A binder at this site on a bacterial ABM domain-containing protein faces mixed chemistry: helices, strands and loops bring aromatic, acidic and basic side chains together on one surface. Covering the nonpolar parts means displacing water from nearby polar groups, which then need new partners.

The target sequence is: MLVRIVKMSFEPTKIEEFLANFETVKEKIRNFEGCNFLELYRDQNTTNIFFTYSYWNSEDDLNNYRHSDLFNSVWAKTKPMFNAKPEAWSVDKIASLK

The starting binder is an antibody Fv: VH: EVQLVQSGAEVKKPGSSVKVSCKASGGSSDSLHASWVRQAPGQGLEWMGGILLIFDETNYAQKFQGRVTITADESTSTAYMELSSLRSEDTAVYYCAREFEEDGPFKISWGQGTLVTVSS VL: NFMLTQPHSVSESPGKTVTISCTRSSGSIGRNNVYWYQQRPGSAPTTVIYRNNKRPSGVPDRFSGSIDSSSNSASLTISGLKTEDEADYYCQSYGSSPVEMVFGGGTKLTVL

Predicted complex (target, then binder):
Amino acid sequence: MLVRIVKMSFEPTKIEEFLANFETVKEKIRNFEGCNFLELYRDQNTTNIFFTYSYWNSEDDLNNYRHSDLFNSVWAKTKPMFNAKPEAWSVDKIASLK
Amino acid sequence: EVQLVQSGAEVKKPGSSVKVSCKASGGSSDSLHASWVRQAPGQGLEWMGGILLIFDETNYAQKFQGRVTITADESTSTAYMELSSLRSEDTAVYYCAREFEEDGPFKISWGQGTLVTVSS
Amino acid sequence: NFMLTQPHSVSESPGKTVTISCTRSSGSIGRNNVYWYQQRPGSAPTTVIYRNNKRPSGVPDRFSGSIDSSSNSASLTISGLKTEDEADYYCQSYGSSPVEMVFGGGTKLTVL
């Protein structure tokens, strides 16, 4: 199980456009083969910062997404809305408590 | 239409380094990732490594791990590949390959290639 | 990891049809999209098929790509062969590591 964490920082004037776009694609991403989980978070203090948290069965599944029309179209629309370079991490789940 | 223009041919001595550039121009969108692929004389295509440009996230073929460094400059739409500790076996044409959206379809575009000759 | 295996060479006469195979060693061929590149002598590769069966703008419709899950292979088919089609052809899929490209060994097409 691969955990993918993405941090995005948006131009404040682009936040509503980003959220609208996410609404149109979130289920397509969640239902992409190998995706098991998808959440979007917003920083409570620096409110133009957002995080996505997604689970993938493998790195290969995430790579299929990275080279999909869905990924490329989502990022082509989203990239112009950033005010800083986004960051991402692929991490292993070391502990999980309910 | 996206064009990928690479830096010119180089002649290098064993043990030195080479840095090849790949600049994207034209077209309607930035590429999301770039790969470096080399072809020795009379041989097939060999993937060396790549970068997911949006995150500066790199991955290298195990054969080149420790000798290859891939970087990018988004402000100039340029990707770079540096290969250190050159040997005669590194004589090859080095290509950049970048995936772009062109009128809906995503395809891989190739640079013209950069001949690197390693000789004493 | 997987490998892609292509025939070393194929030949056929002008006007005829040729098919170049690309067999995946492990995992399903349909698991990752397949791309096809044409490389003429002294030139950089160019894309003739992307995502299994799609043609870039400017590529003749006599070029087509297909996937066959039963033989675990992809195919590039060129109909109405022309002498200008003489080139090396490579198949490629993305691998399991980020941005990793996995190439077939290449196929030399001779048109005569």

H: and L: mark the binder's heavy and light chains, and residues without a prefix belong to the target. Numbering runs sequentially along each chain and follows no antibody scheme. Every structure and outcome here is computed, with no binding measurements involved. Each trial modifies the best design so far, the incumbent, and is compared with it.

Trial 1 is H:p.Asp56Ser in CDR-H2, where the aspartate lies against Lys85 and forms a salt bridge with it. Computed binding holds steady, so the starting design stays. Serine hydrogen-bonds to Lys85, and H:Ile54 adds a backbone hydrogen bond to the same residue, which may offset the lost charge pair.

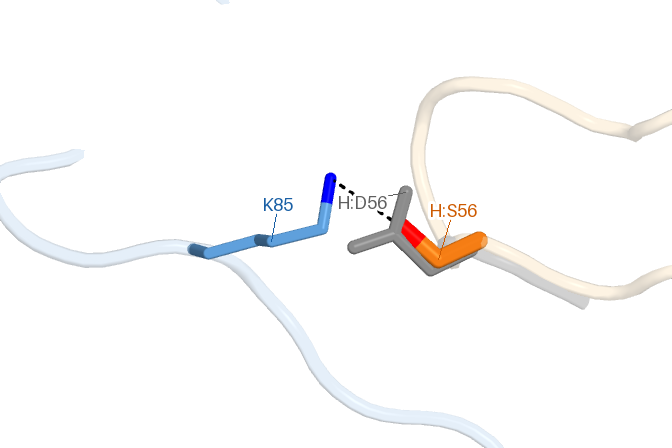
H:p.Asp56Ser beside Lys85, with the old side chain gray, the new one orange and the target blue. In every panel, a dashed line is a polar contact in that particular model; the text follows the consensus of the predictions, so the two can differ.

Trial 2, H:p.Phe55Arg, replaces the neighboring ring, which rests on Val6, Trp75, Pro86, Glu87 and Ala88. The predicted loss is large. The variant cannot be placed reliably, so its contacts are unknown, but a charged group probably suits this mostly nonpolar patch poorly.

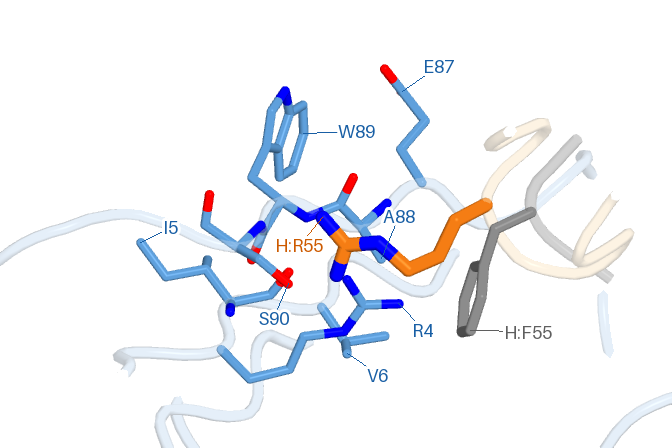
H:p.Phe55Arg overlaid on the incumbent's pose, near Arg4, Val6, Glu87 and Ala88.

Trial 3 makes L:p.Arg31Lys in CDR-L1. The arginine pairs with Asp60 and Asp61 and has a backbone hydrogen bond to Asn64. Computed binding is about the same, and arginine stays. Lysine keeps the backbone bond and touches Asp60 without either salt bridge, so a positive charge nearby may be enough.

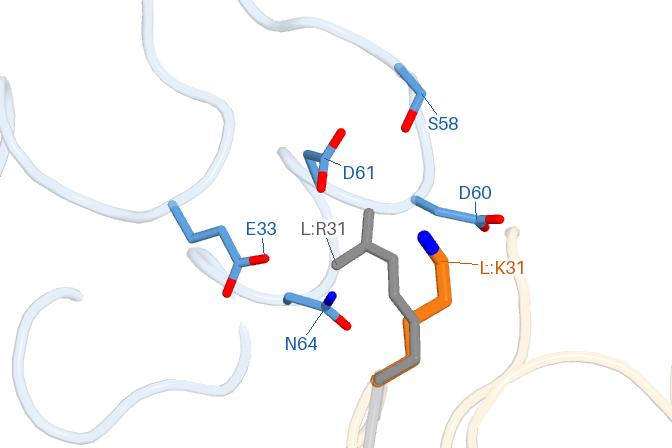
L:p.Arg31Lys with Asp60, Asp61 and Asn64.

In trial 4, L:p.Tyr94Leu changes a CDR-L3 residue that leans on His67. With no real predicted change, the incumbent stands. Leucine also reaches His67, suggesting that this contact needs no aromatic ring. Elsewhere, H:His33 gains contact with Arg66 while L:Asn32 loses its hydrogen bond to Asn64.

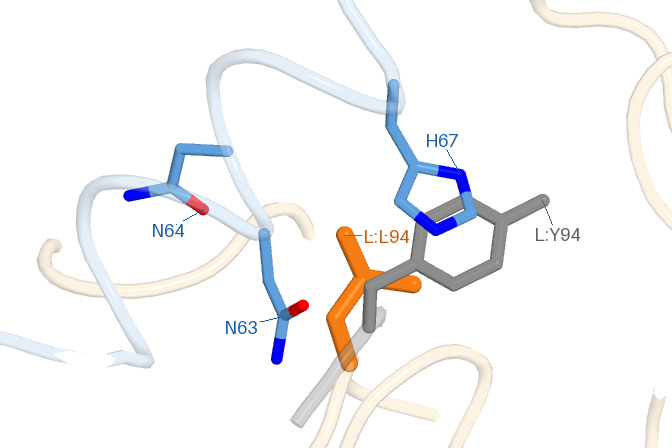
L:p.Tyr94Leu with Asn63, Asn64 and His67.

Trial 5, H:p.Phe55Val, returns to the ring that spans Val6, Trp75 and Pro86 through Ala88. Computed binding goes down sharply, and no dependable binding geometry emerges. Together with the arginine result, this suggests that the patch needs a large, flat side chain as well as a nonpolar one.

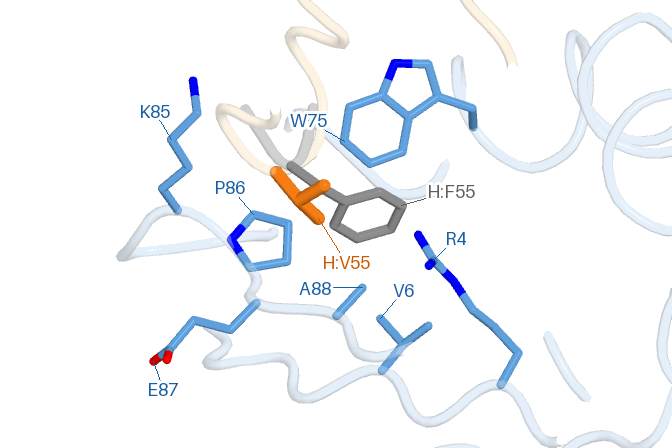
H:p.Phe55Val with Val6, Trp75, Pro86, Glu87 and Ala88.

Trial 6 is H:p.Leu53Glu, at a CDR-H2 position whose contact is a backbone hydrogen bond to Lys85. Computed binding goes up, making this the incumbent. The bond persists, H:Ile54 adds another to Lys85, and H:His33 settles against Arg66 and hydrogen-bonds to its backbone. Glutamate forms no salt bridge itself, so the benefit may come from loop positioning or longer-range attraction to the target's lysines.

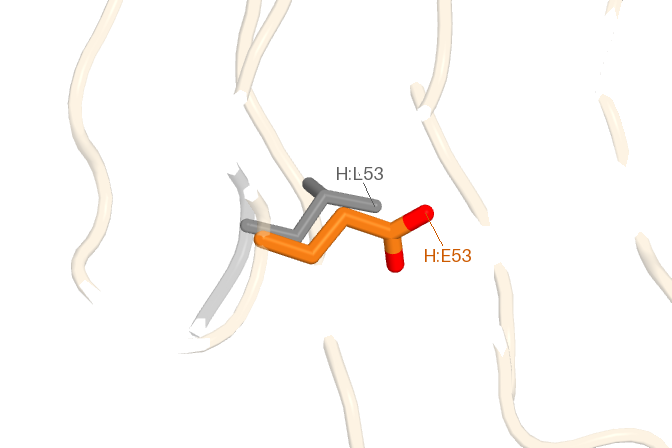
H:p.Leu53Glu, with no target residue close enough to draw.

Trial 7 combines H:p.Glu99Leu + H:p.Pro105Gly in CDR-H3. In the incumbent, the glutamate hydrogen-bonds to Asn72 and the proline just grazes Asp69. The result is a predicted gain, and both substitutions carry forward. Leucine only brushes Asn72, and glycine has no lasting contact. However, H:Leu32 now meets Ala76, H:Glu57 pairs with Arg66 and L:Asn32 hydrogen-bonds to His67, while H:His33 lets go of Arg66 and His67. Removing a charge or loosening the loop may let the interface resettle, but neither substitution can be credited alone.

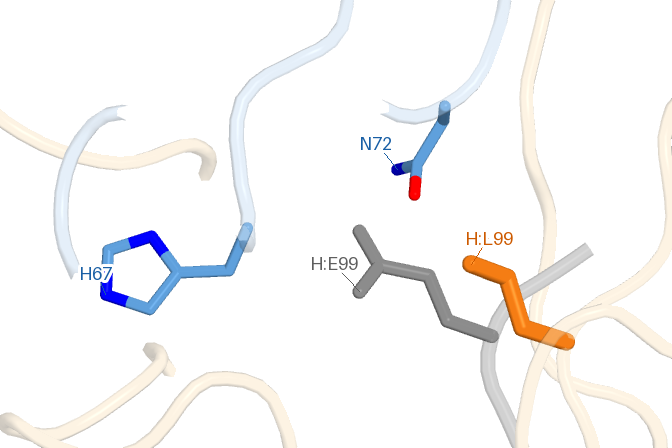
H:p.Glu99Leu with His67 and Asn72.

Trial 8, H:p.Phe106Trp, enlarges a CDR-H3 ring lying on Asn72 and Ser73. Computed binding hardly moves, so phenylalanine stays. Tryptophan extends to Asp69 and Ala76 and hydrogen-bonds to Ser73, and L:Arg31 bridges to Asp60. The cost of burying more polar surface may cancel the extra contacts.

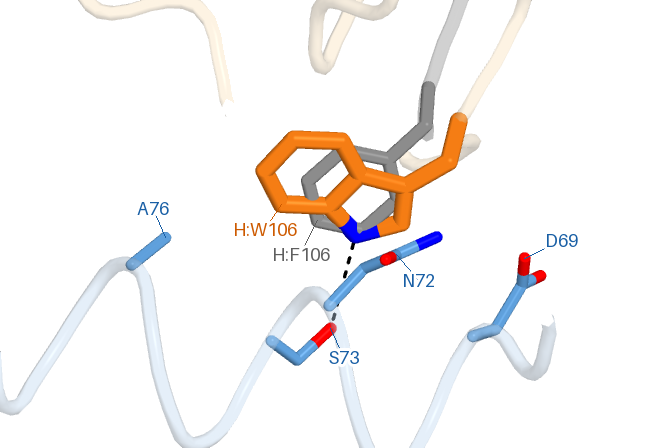
H:p.Phe106Trp with Asp69, Asn72, Ser73 and Ala76.

Trial 9 makes H:p.Ile54Trp in CDR-H2, where isoleucine nestles among Trp75, Lys79, Phe82 and Pro86. A large predicted loss follows. Tryptophan keeps the first three contacts but trades Pro86 for Lys85, and H:Phe55 loses Glu87. The bulky indole probably fits poorly and disturbs its neighbor.

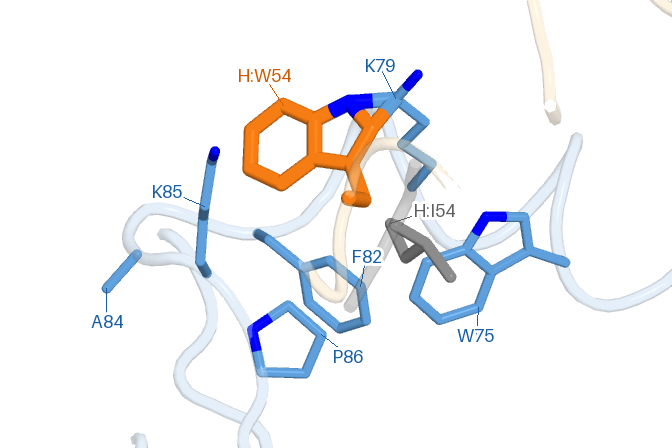
H:p.Ile54Trp with Trp75, Lys79, Phe82, Lys85 and Pro86.

Trial 10, H:p.Leu99His, alters the CDR-H3 leucine that lightly touches Asn72. Computed binding goes down. Histidine finds no stable partner, H:Phe106 loses Ser73, and the bond from L:Asn32 to His67 disappears. A preference for a nonpolar residue here would fit both this result and the earlier replacement of glutamate.

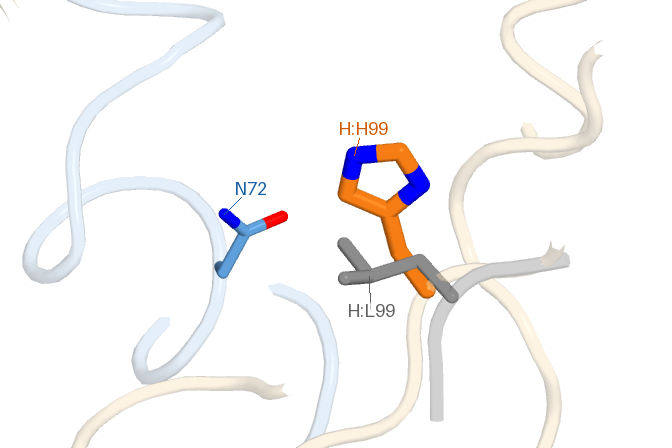
H:p.Leu99His beside Asn72.

Trial 11 is H:p.Phe55Val + H:p.Asp56Trp, changing both the ring on the Val6 and Trp75 patch and the aspartate paired with Lys85. Computed binding falls steeply. Valine reaches only Trp75 and Pro86, and tryptophan lies on Lys85 without a charge pair. Lys85 also loses its links to H:Glu53 and the framework residue H:Glu74. Valine alone already gives a large predicted loss; added bulk next door does not rescue it, and tryptophan's own effect is unclear.

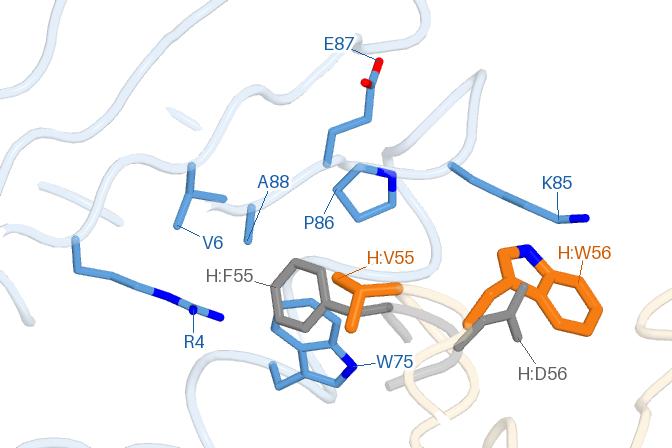
H:p.Phe55Val + H:p.Asp56Trp with Val6, Trp75, Lys85 and Pro86.

In trial 12, H:p.Glu57Asp shortens a CDR-H2 side chain that forms salt bridges with Arg4 and Arg66. This brings a predicted loss. Aspartate holds no consistent contact, and L:Asn32 loses its bond to His67. The charge is identical, so the missing methylene probably leaves the carboxylate short of the arginines.

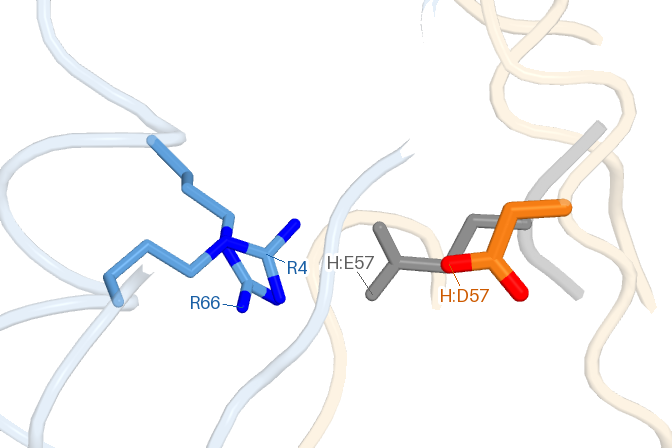
H:p.Glu57Asp with Arg4 and Arg66.

Trial 13 makes L:p.Ser97Leu in CDR-L3, where the incumbent's serine only skims Asn63 and His67. Computed binding rises, and the variant becomes the incumbent. Leucine has a backbone hydrogen bond to His67, L:Pro98 gains Asn63, L:Arg31 pairs with Asp60, and L:Asn32 switches from His67 to Asn64. Leucine may help mainly by changing how the light-chain loops sit along the helix.

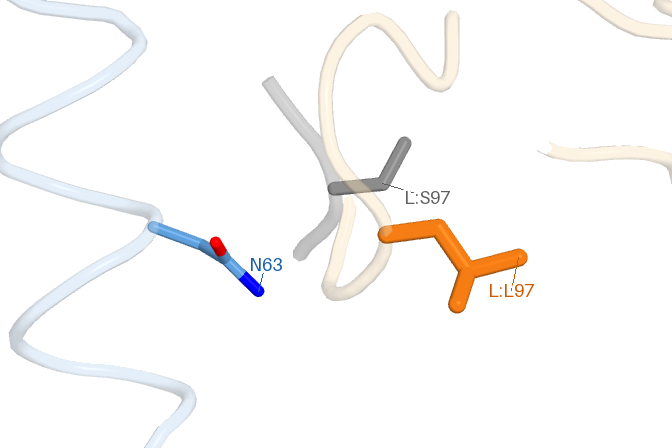
L:p.Ser97Leu beside Asn63.

Trial 14, L:p.Pro98Ser, replaces the adjacent proline, which sits against Asn63 and Arg66. The prediction is essentially unchanged, and proline stays. Serine retains only Arg66, and H:Phe55 loses Glu87. Proline's rigidity therefore seems dispensable here.

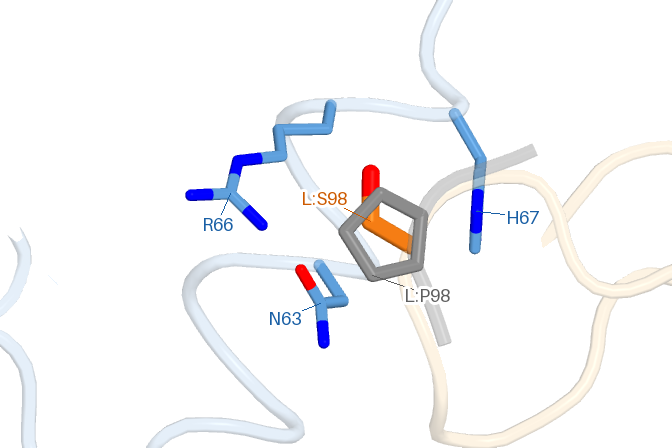
L:p.Pro98Ser with Asn63, Arg66 and His67.

Trial 15 is L:p.Val99Asn, at a CDR-L3 residue with a backbone hydrogen bond to His67. Computed binding drops. That bond survives and H:His33 even gains one to Asn72, so the contacts do not explain the loss.

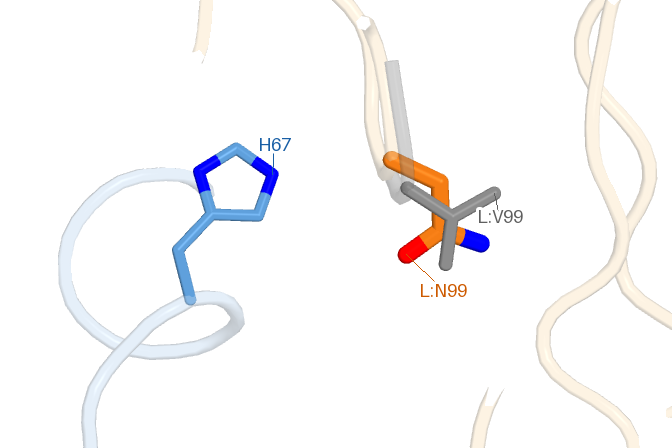
L:p.Val99Asn beside His67.

Trial 16 applies H:p.Phe106Trp to the current incumbent, whose phenylalanine covers Asn72, Ser73 and Ala76. Computed binding stays level, and the substitution is not kept. Tryptophan adds Asp69 and a hydrogen bond to Ser73, while H:Phe55 loses Val6. In both backgrounds, the larger ring seems to offer no net benefit.

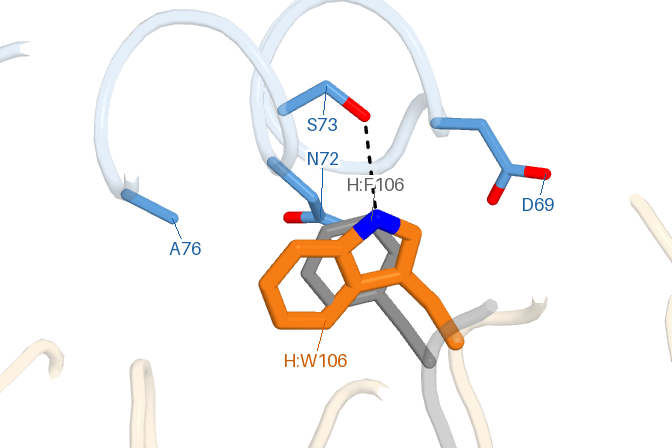
H:p.Phe106Trp among Asp69, Asn72, Ser73 and Ala76.

The best design overall comes from trial 13 and carries H:p.Leu53Glu + H:p.Glu99Leu + H:p.Pro105Gly + L:p.Ser97Leu. Its predicted gain over the start is large, and its interface is modelled with confidence.

Its sequence is: VH: EVQLVQSGAEVKKPGSSVKVSCKASGGSSDSLHASWVRQAPGQGLEWMGGILEIFDETNYAQKFQGRVTITADESTSTAYMELSSLRSEDTAVYYCARLFEEDGGFKISWGQGTLVTVSS VL: NFMLTQPHSVSESPGKTVTISCTRSSGSIGRNNVYWYQQRPGSAPTTVIYRNNKRPSGVPDRFSGSIDSSSNSASLTISGLKTEDEADYYCQSYGSLPVEMVFGGGTKLTVL

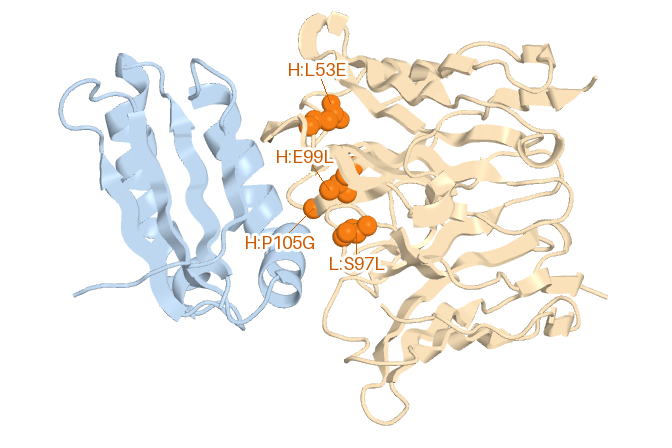
The whole final complex, with the target pale blue, the binder pale orange and side chains that differ from the start as orange spheres.

The predictions favor a closely fitted nonpolar core in CDR-H2: phenylalanine at H:55 across Val6, Trp75 and Pro86 through Ala88, and a compact isoleucine at H:54 against Trp75, Lys79, Phe82 and Pro86. Around it, they favor glutamate at H:53 and at H:57, where its length reaches Arg66. They also favor leucine at H:99 together with glycine at H:105, and aliphatic residues at L:97 and L:99, both linked to His67 by backbone hydrogen bonds.

There is more predicted freedom at H:56, L:31, L:94 and L:98, and either phenylalanine or tryptophan serves at H:106. The substitutions to avoid are those that shrink or charge H:55, put a bulky ring at H:54, shorten H:57, or make H:99 or L:99 polar.